# Tuning an antibody Fv against a PemK/MazF toxin

The target is a type II toxin-antitoxin system PemK/MazF family toxin from Aerococcaceae: MVKQFDIAVIDLDPARGHEKGKTRPVLIVNNEMMTESAGFVWAMPITERPAKYPMDLKLKTEKNAVQGIIDTVQIRCLDYDNRNGRVVDHLVEDLHQDVLDTIMAHIDPEFPQKYTTVHQIMG

The starting Fv: VH: QVQLVQSGAEVKKPGASVKVSCKASGYTFTDYDIHWVRQAPGQGLEWMGWIWPGKGVTNYAQKVQGRVTMTADTSTSTAYMDLRSLRSDDTAVYYCARDTITNALDVWGQGTTVTVSS VL: DIVMTQTPLSLSVTPGQPASISCKSSQSLLDFFGKTSLYWYLQKPGQPPQLLIYEASNRASGVPDRFSGSGSGTDFTLKISRVEAEDVGIYYCMQYLQFPATFGQGTKVEIK

Computed backbone of the complex, before any changes:
Amino acid sequence: MVKQFDIAVIDLDPARGHEKGKTRPVLIVNNEMMTESAGFVWAMPITERPAKYPMDLKLKTEKNAVQGIIDTVQIRCLDYDNRNGRVVDHLVEDLHQDVLDTIMAHIDPEFPQKYTTVHQIMG
Amino acid sequence: QVQLVQSGAEVKKPGASVKVSCKASGYTFTDYDIHWVRQAPGQGLEWMGWIWPGKGVTNYAQKVQGRVTMTADTSTSTAYMDLRSLRSDDTAVYYCARDTITNALDVWGQGTTVTVSS
Amino acid sequence: DIVMTQTPLSLSVTPGQPASISCKSSQSLLDFFGKTSLYWYLQKPGQPPQLLIYEASNRASGVPDRFSGSGSGTDFTLKISRVEAEDVGIYYCMQYLQFPATFGQGTKVEIK
Repeated sequence: MVKQFDIAVIDLDPARGHEKGKTRPVLIVNNEMMTESAGFVWAMPITERPAKYPMDLKLKTEKNAVQGIIDTVQIRCLDYDNRNGRVVDHLVEDLHQDVLDTIMAHIDPEFPQKYTTVHQIMG
Repeated sequence: QVQLVQSGAEVKKPGASVKVSCKASGYTFTDYDIHWVRQAPGQGLEWMGWIWPGKGVTNYAQKVQGRVTMTADTSTSTAYMDLRSLRSDDTAVYYCARDTITNALDVWGQGTTVTVSS
Repeated sequence: DIVMTQTPLSLSVTPGQPASISCKSSQSLLDFFGKTSLYWYLQKPGQPPQLLIYEASNRASGVPDRFSGSGSGTDFTLKISRVEAEDVGIYYCMQYLQFPATFGQGTKVEIK
């Protein structure tokens, strides 16, 4: 079972004409209940380009098996079970909240202001 | 110009600790990893670990796990390597080095000689 | 851990003649993007190491074009087309495909 913040290599385009699909590293960002119920993941591609955009995140992993930039804008919903996925690494815990923050920043225009007050009260 | 300047030589007894500093200049300190690599007399290079000063994230070689702490002070652009419970086989020159986007160690400090002797 | 093996461990060269250093890894150094995580460093006498070659074949900034790297998979070579007096020192290959990063034993290059 793939878990939140796993780094997996998957076939992104497995049904492309006569060419074999290319495997690419991705960061799994959804919780396990979504994967268990539907067999899909929300994944951010990992790219080798230098960081350019404000929402790009530097990748740090526990094993250094994958290097690069987390492309947080390019989140995809993928059928993990049908893409020959395998887990190769894990995102370091220090970056877990940063990833969640990028998701919220793309969705809620009041982030982080709306959530900062609640966080301070509860922490 | 990018520069890493390390603290001076140290002589220590077995069981003591040493803290080596590595002051960075000429670049954005928080954007690049700092690696620590040591070289025992007459021996090759041995990787010890890295720190990313931007978040304080570290990774340590198994051989030194539990005895090493790597830290960074972003206000002074200085990385530190603290090695505890020193043994005679910790006698080495200790280097800090900057990691590039291509994962090369492109800039190295001048080295800090640590001698552990009874 | 990935083991890096260099040959020869020592090399005496007449000035102006070529030199060749081999580095073999215990497993492929090809990453998921098709890049090779193999690096060459020179440590001149009394100096820290300096980067010569990154990603198996790319010269670092300021490195003379008499230095070239080649190879893929597990077998790599550093060549110096014409050895000069300033090229004396110990050459190390390094892998950075996975932690711990590991170095070859070093090749000492001397002038005859």

The site is mostly loops. It includes the lysines K58 and K60, a helix carrying D94, L95 and D98, a stretch from K63 to Q67, and a nonpolar patch (V9, P25, I46, V66, V88) bordered by E48.

Target residues have no prefix, while H: and L: mark the antibody's heavy and light chains, each numbered sequentially. All structures and outcomes here are computed, and none has been tested experimentally. Each variant is built on and compared with the working design, the best so far.

## 1. H:W52Q/L:Q98Y

With H:W52Q/L:Q98Y, would the complex be more or less stable? Far less stable, by prediction.

H:W52 in CDR-H2 lies against K58, K60 and L95, whereas L:Q98 in CDR-L3 only grazes K63 and N64. The variant has no reliable pose. Losing the broad tryptophan ring is a plausible cause, though the changes are not tested separately.

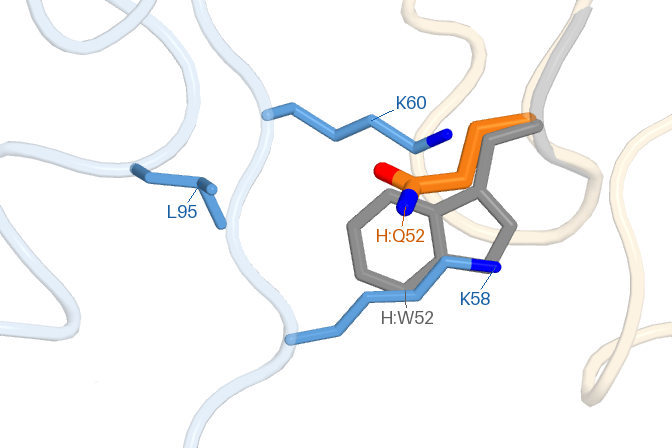
H:W52Q laid onto the earlier pose near K58, K60 and L95, with the old side chain gray, the new one orange and target residues blue. Only one of the repeated predictions is pictured each time, with dashes for its possible hydrogen bonds; the description keeps to bonds found in a majority of the models.

## 2. H:W50E/H:W52M

What does H:W50E/H:W52M do to binding strength? Predicted strength falls sharply.

Both CDR-H2 tryptophans rest against K60, and aromatic faces suit a lysine's long stem and charged tip. Glutamate could complement the charge, but neither replacement has a ring, which may be why no clear pose emerges.

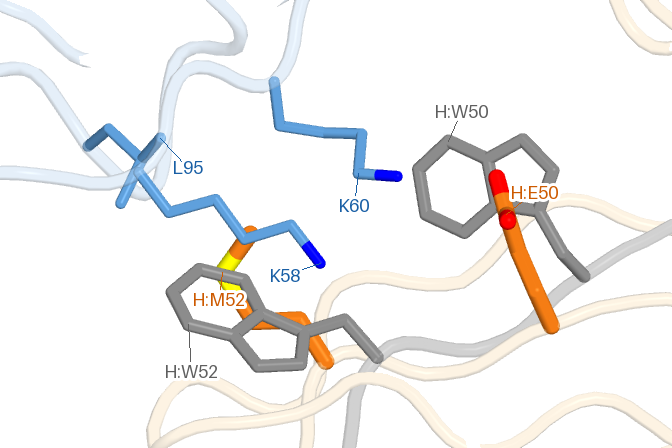
H:W50E and H:W52M with K58, K60 and L95.

## 3. H:D33Y/H:K55R

Is it true that H:D33Y/H:K55R would impair recognition? Yes, predicted recognition is much poorer.

H:D33 in CDR-H1 forms salt bridges with K58 and K60. H:K55 in CDR-H2 touches L95 and pairs with D98. Arginine keeps the positive charge, while tyrosine gives up the negative one and is the more obvious suspect. With the pose uncertain, neither change can be cleared.

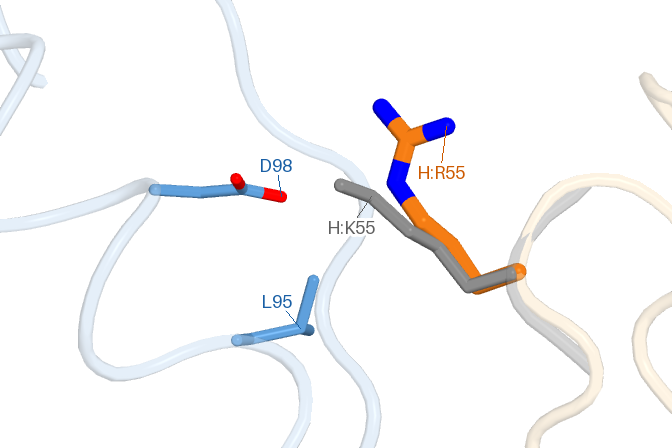
H:K55R laid onto the earlier pose, beside L95 and D98.

## 4. H:W52S/L:K35I

How does H:W52S/L:K35I affect the favourability of binding? It is predicted to stay about the same, and the working design is kept.

The antibody adopts a different pose. H:S52 makes no lasting contact, and L:I35 in CDR-L1 meets R24, P45 and T47 in place of the lysine's salt bridge to E48. The new arrangement may offset the losses, so this does not show that the original pose can spare its tryptophan.

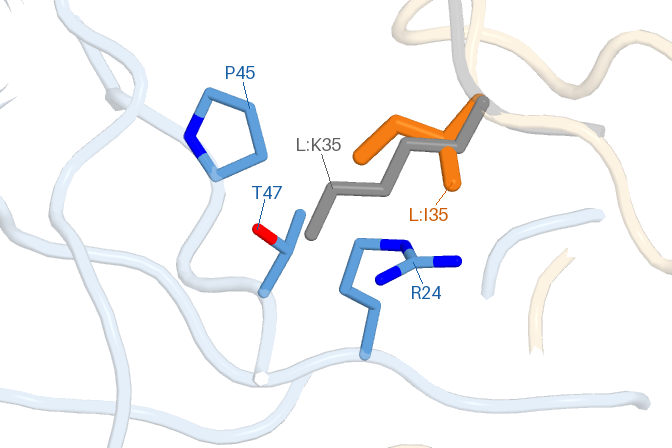
L:K35I with R24, P45 and T47, the old binder laid onto the new pose.

## 5. H:D33L/L:F33Y

Would H:D33L/L:F33Y make the complex more or less stable? The modelled complex is much less stable, with no dependable pose.

Leucine cannot reproduce the salt bridges of H:D33. In CDR-L1, L:F33 nestles against P25, I46, T47 and E48, where a tyrosine hydroxyl would need room and a partner. Either change could be responsible.

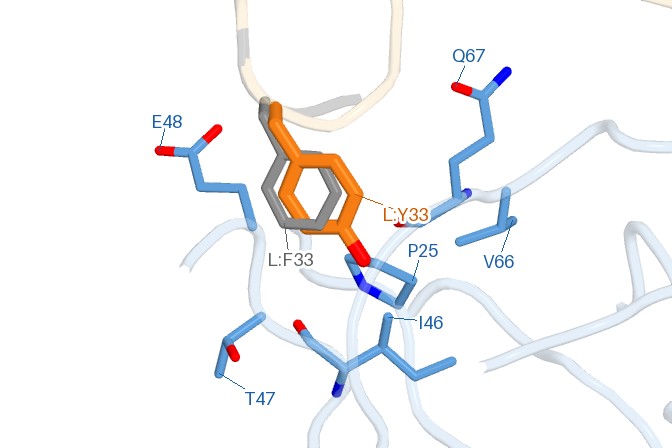
L:F33Y laid onto the earlier pose, among P25, I46, T47 and E48.

## 6. H:V57I/H:N103R

What is the impact of H:V57I/H:N103R on binding strength? Predicted strength increases, and this becomes the working design.

H:I57 in CDR-H2 keeps the valine's contact with D94. In CDR-H3, H:R103 lies against Q67, to which the asparagine was hydrogen bonded, and a backbone hydrogen bond between L:Y96 and Q67 also disappears. The larger side chains may compensate by covering more surface, but the credit belongs to the pair.

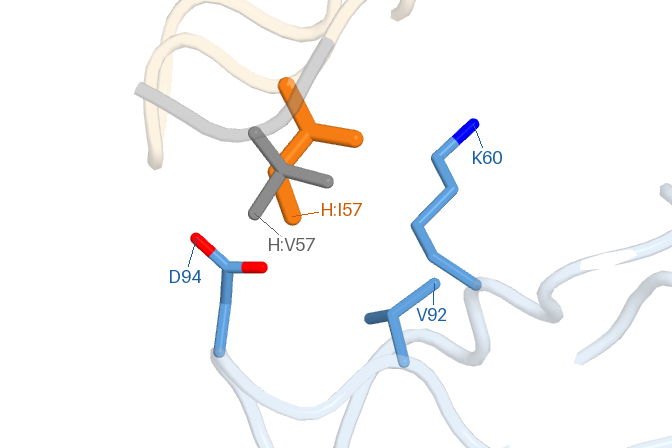
H:V57I with K60, V92 and D94.

## 7. H:K55Y/L:D31H

Would H:K55Y/L:D31H impair recognition? Yes, severely, according to the prediction.

L:D31 in CDR-L1 sits near the like-charged E48, so replacing it looks attractive. Tyrosine, however, cannot keep the salt bridge from H:K55 to D98. That loss may outweigh any relief, or histidine may itself fit poorly. The pose is too uncertain to tell.

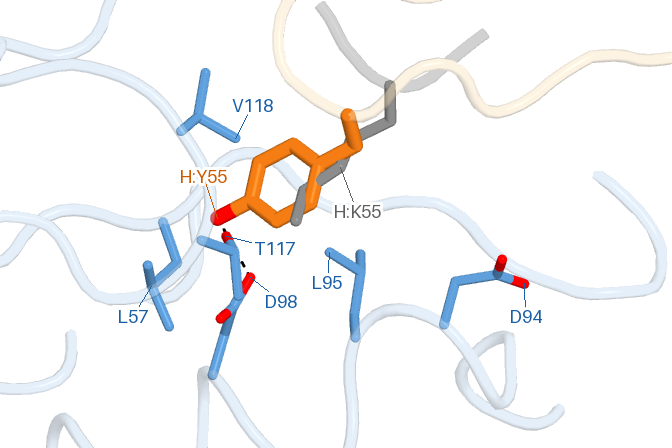
H:K55Y with nearby residues including D94, L95 and D98.

## 8. H:K55R/L:F33L

How does the favourability of binding respond to H:K55R/L:F33L? It drops steeply in the prediction, leaving no trustworthy pose.

Both changes look conservative, but arginine offers D98 a bulkier tip, and leucine offers P25 and I46 no flat ring. Shape probably matters at one or both positions, beyond charge or hydrophobicity.

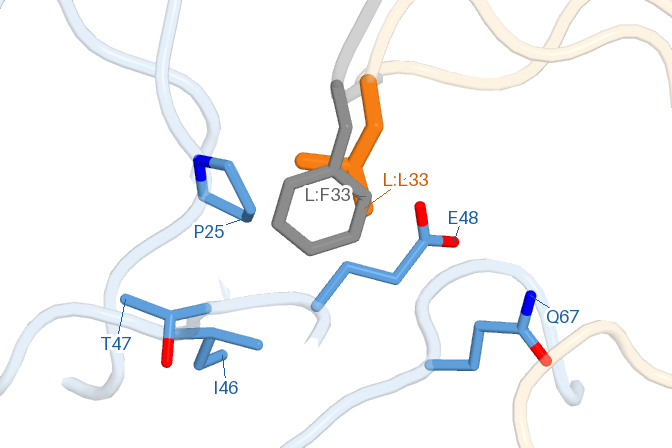
L:F33L with P25, I46, T47, E48 and Q67.

## 9. H:W52L/L:F32E

Is the complex more or less stable with H:W52L/L:F32E? It is expected to be far less stable.

L:F32 in CDR-L1 covers V9, P25, V66 and V88, a surface where burying glutamate should be costly. Leucine also removes the ring that H:W52 holds against K58 and K60. No clear pose is available to apportion the blame.

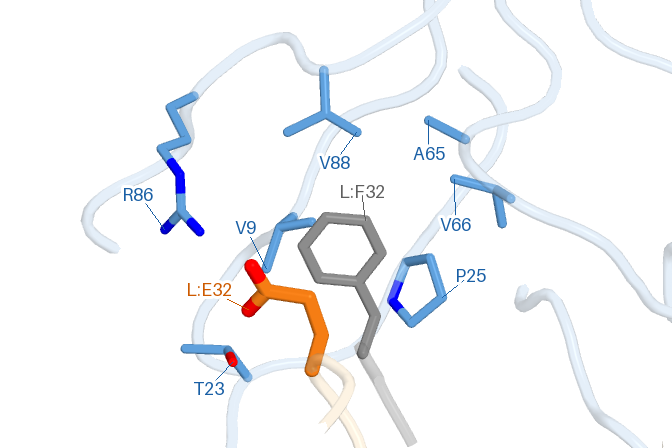
L:F32E laid onto the earlier pose, near V9, P25, V66 and V88.

## 10. L:G34D/L:F99G

What happens to binding strength with L:G34D/L:F99G? Computed strength rises, and both changes join the working design.

Neither L:G34 nor L:D34 holds a contact with the target. In CDR-L3, L:F99 leaned on N64, while glycine just brushes K63 and N64. Meanwhile H:N59 gains a hydrogen bond to N64. Removing the ring may let this target loop settle better, though an indirect effect of the aspartate is also possible.

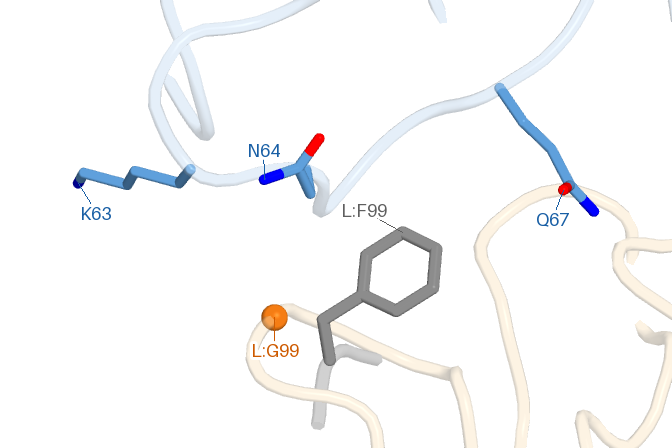
L:F99G with K63, N64 and Q67.

## 11. H:K55R/L:F33R

Is recognition impaired by H:K55R/L:F33R? Yes, the predicted loss is large, and the pose is unresolved.

Arginine replacing L:F33 could in principle reach E48, but it also brings charge to the nonpolar P25 and I46. H:K55R, beside D98, has now appeared in three poor variants, never alone, so it remains suspect too.

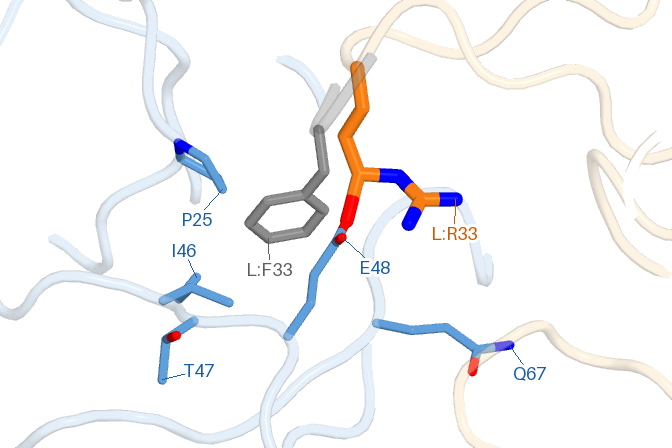
L:F33R with P25, I46, T47, E48 and Q67.

## 12. L:F32Y/L:L97V

How is the favourability of binding affected by L:F32Y/L:L97V? It goes up in the prediction, and both changes are carried forward.

L:Y32 keeps V9, V66 and V88 and trades P25 for A65. L:V97, like the leucine, only skims N64 and A65. Its CDR-L3 neighbours do more: L:Q98 now rests on A65, and L:G99 forms a backbone-to-backbone hydrogen bond with K63, although H:I101 loses contact with G68. Together the changes seem to seat the light chain better.

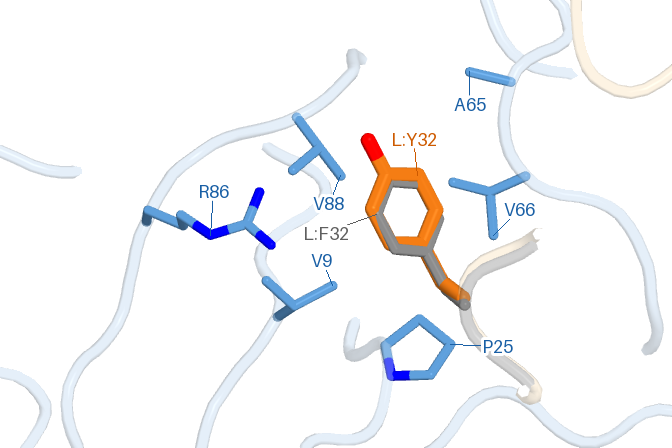
L:F32Y with V9, P25, A65, V66, R86 and V88.

## 13. L:Y32W/L:F33D

If L:Y32W/L:F33D went in, would the complex gain or lose stability? It is predicted to lose a great deal.

L:W32 touches V9, P25 and V66 but gives up A65 and V88. L:D33 loses the phenylalanine's packing and puts a negative charge near E48, while H:I101 parts from R49. The aspartate is the likelier culprit, though it is not isolated.

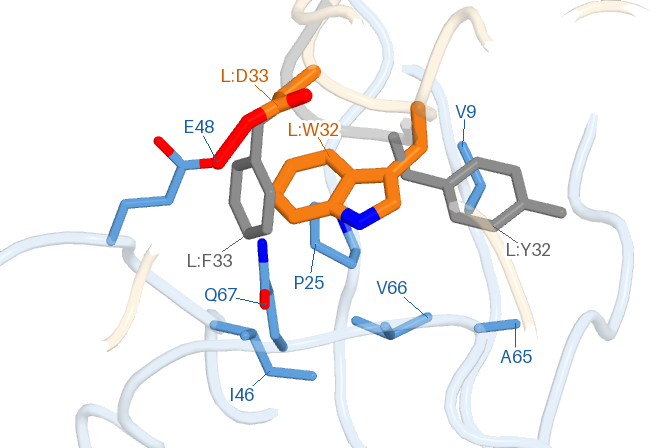
L:Y32W and L:F33D with residues including V9, P25, I46, E48 and V66.

## 14. H:W52L/H:K55D

What effect does H:W52L/H:K55D have on binding strength? Predicted strength decreases.

H:L52 still meets K58 and K60 but no longer reaches L95. H:D55 loses the lysine's hold on both L95 and D98. A looser grip on the target helix probably explains the decline.

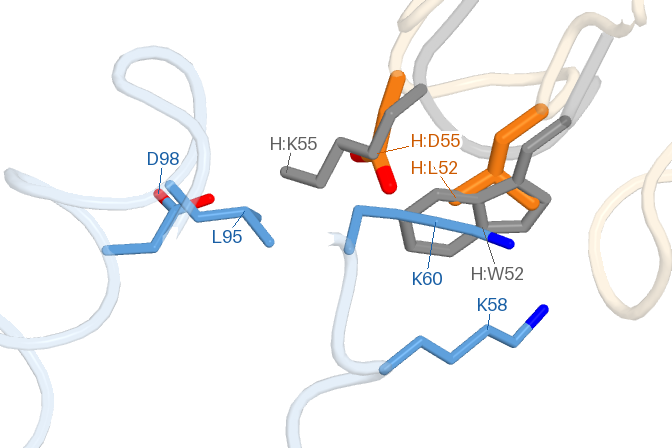
H:W52L and H:K55D with K58, K60, L95 and D98.

## 15. H:D33W/L:Y32W

Is it true that H:D33W/L:Y32W would hinder recognition? Yes, modelled recognition is far worse, with no settled pose.

Tryptophan removes the charge that H:D33 offers K58 and K60, and L:W32 may be too bulky for the tyrosine's place by V9 and V66. Every variant replacing H:D33 fares badly, though each carries a second change.

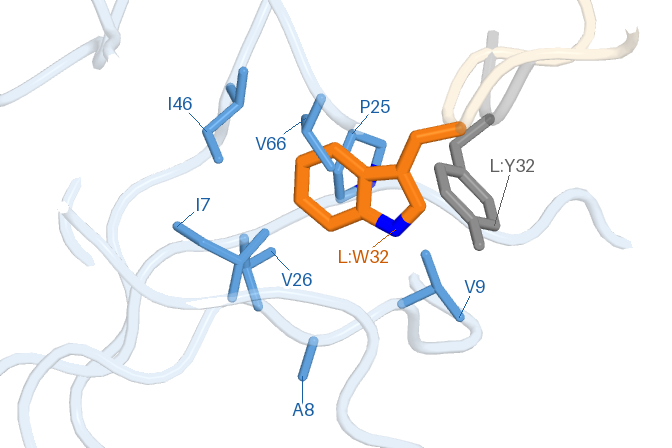
L:Y32W laid onto the earlier pose, near V9, P25, I46 and V66.

## What this target wants

The best design is variant 12, which carries H:V57I/H:N103R/L:F32Y/L:G34D/L:L97V/L:F99G. It ranks far above the start and has a confidently predicted interface.

Its sequence: VH: QVQLVQSGAEVKKPGASVKVSCKASGYTFTDYDIHWVRQAPGQGLEWMGWIWPGKGITNYAQKVQGRVTMTADTSTSTAYMDLRSLRSDDTAVYYCARDTITRALDVWGQGTTVTVSS VL: DIVMTQTPLSLSVTPGQPASISCKSSQSLLDYFDKTSLYWYLQKPGQPPQLLIYEASNRASGVPDRFSGSGSGTDFTLKISRVEAEDVGIYYCMQYVQGPATFGQGTKVEIK

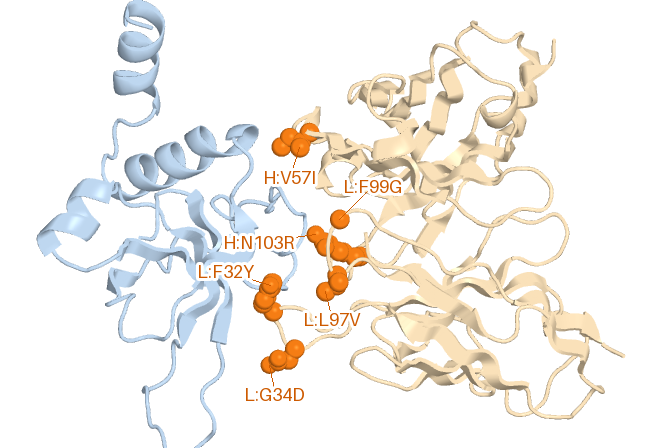
The final complex, with the target pale blue, the binder pale orange and side chains that differ from the start as orange spheres.

On the heavy chain, the predictions favor complementary charges beside aromatic rings: H:D33 facing K58 and K60, H:W50 and H:W52 against that lysine patch, and H:K55 reaching D98. H:I57 at the helix and H:R103 by N64 and Q67 are favored as a pair.

On the light chain, they favor the aromatics L:Y32 and L:F33 over the nonpolar patch, with L:K35 pairing with E48. The smaller L:V97 and L:G99 appear to suit the K63 to A65 loop, though each arrives with another change.

The predictions argue against putting charge on the nonpolar patch, removing the heavy chain's salt bridges, or shrinking its tryptophans in this pose. Even mild swaps at H:K55 and L:F33 deserve caution. Because all changes come in pairs, each single-position preference remains an inference.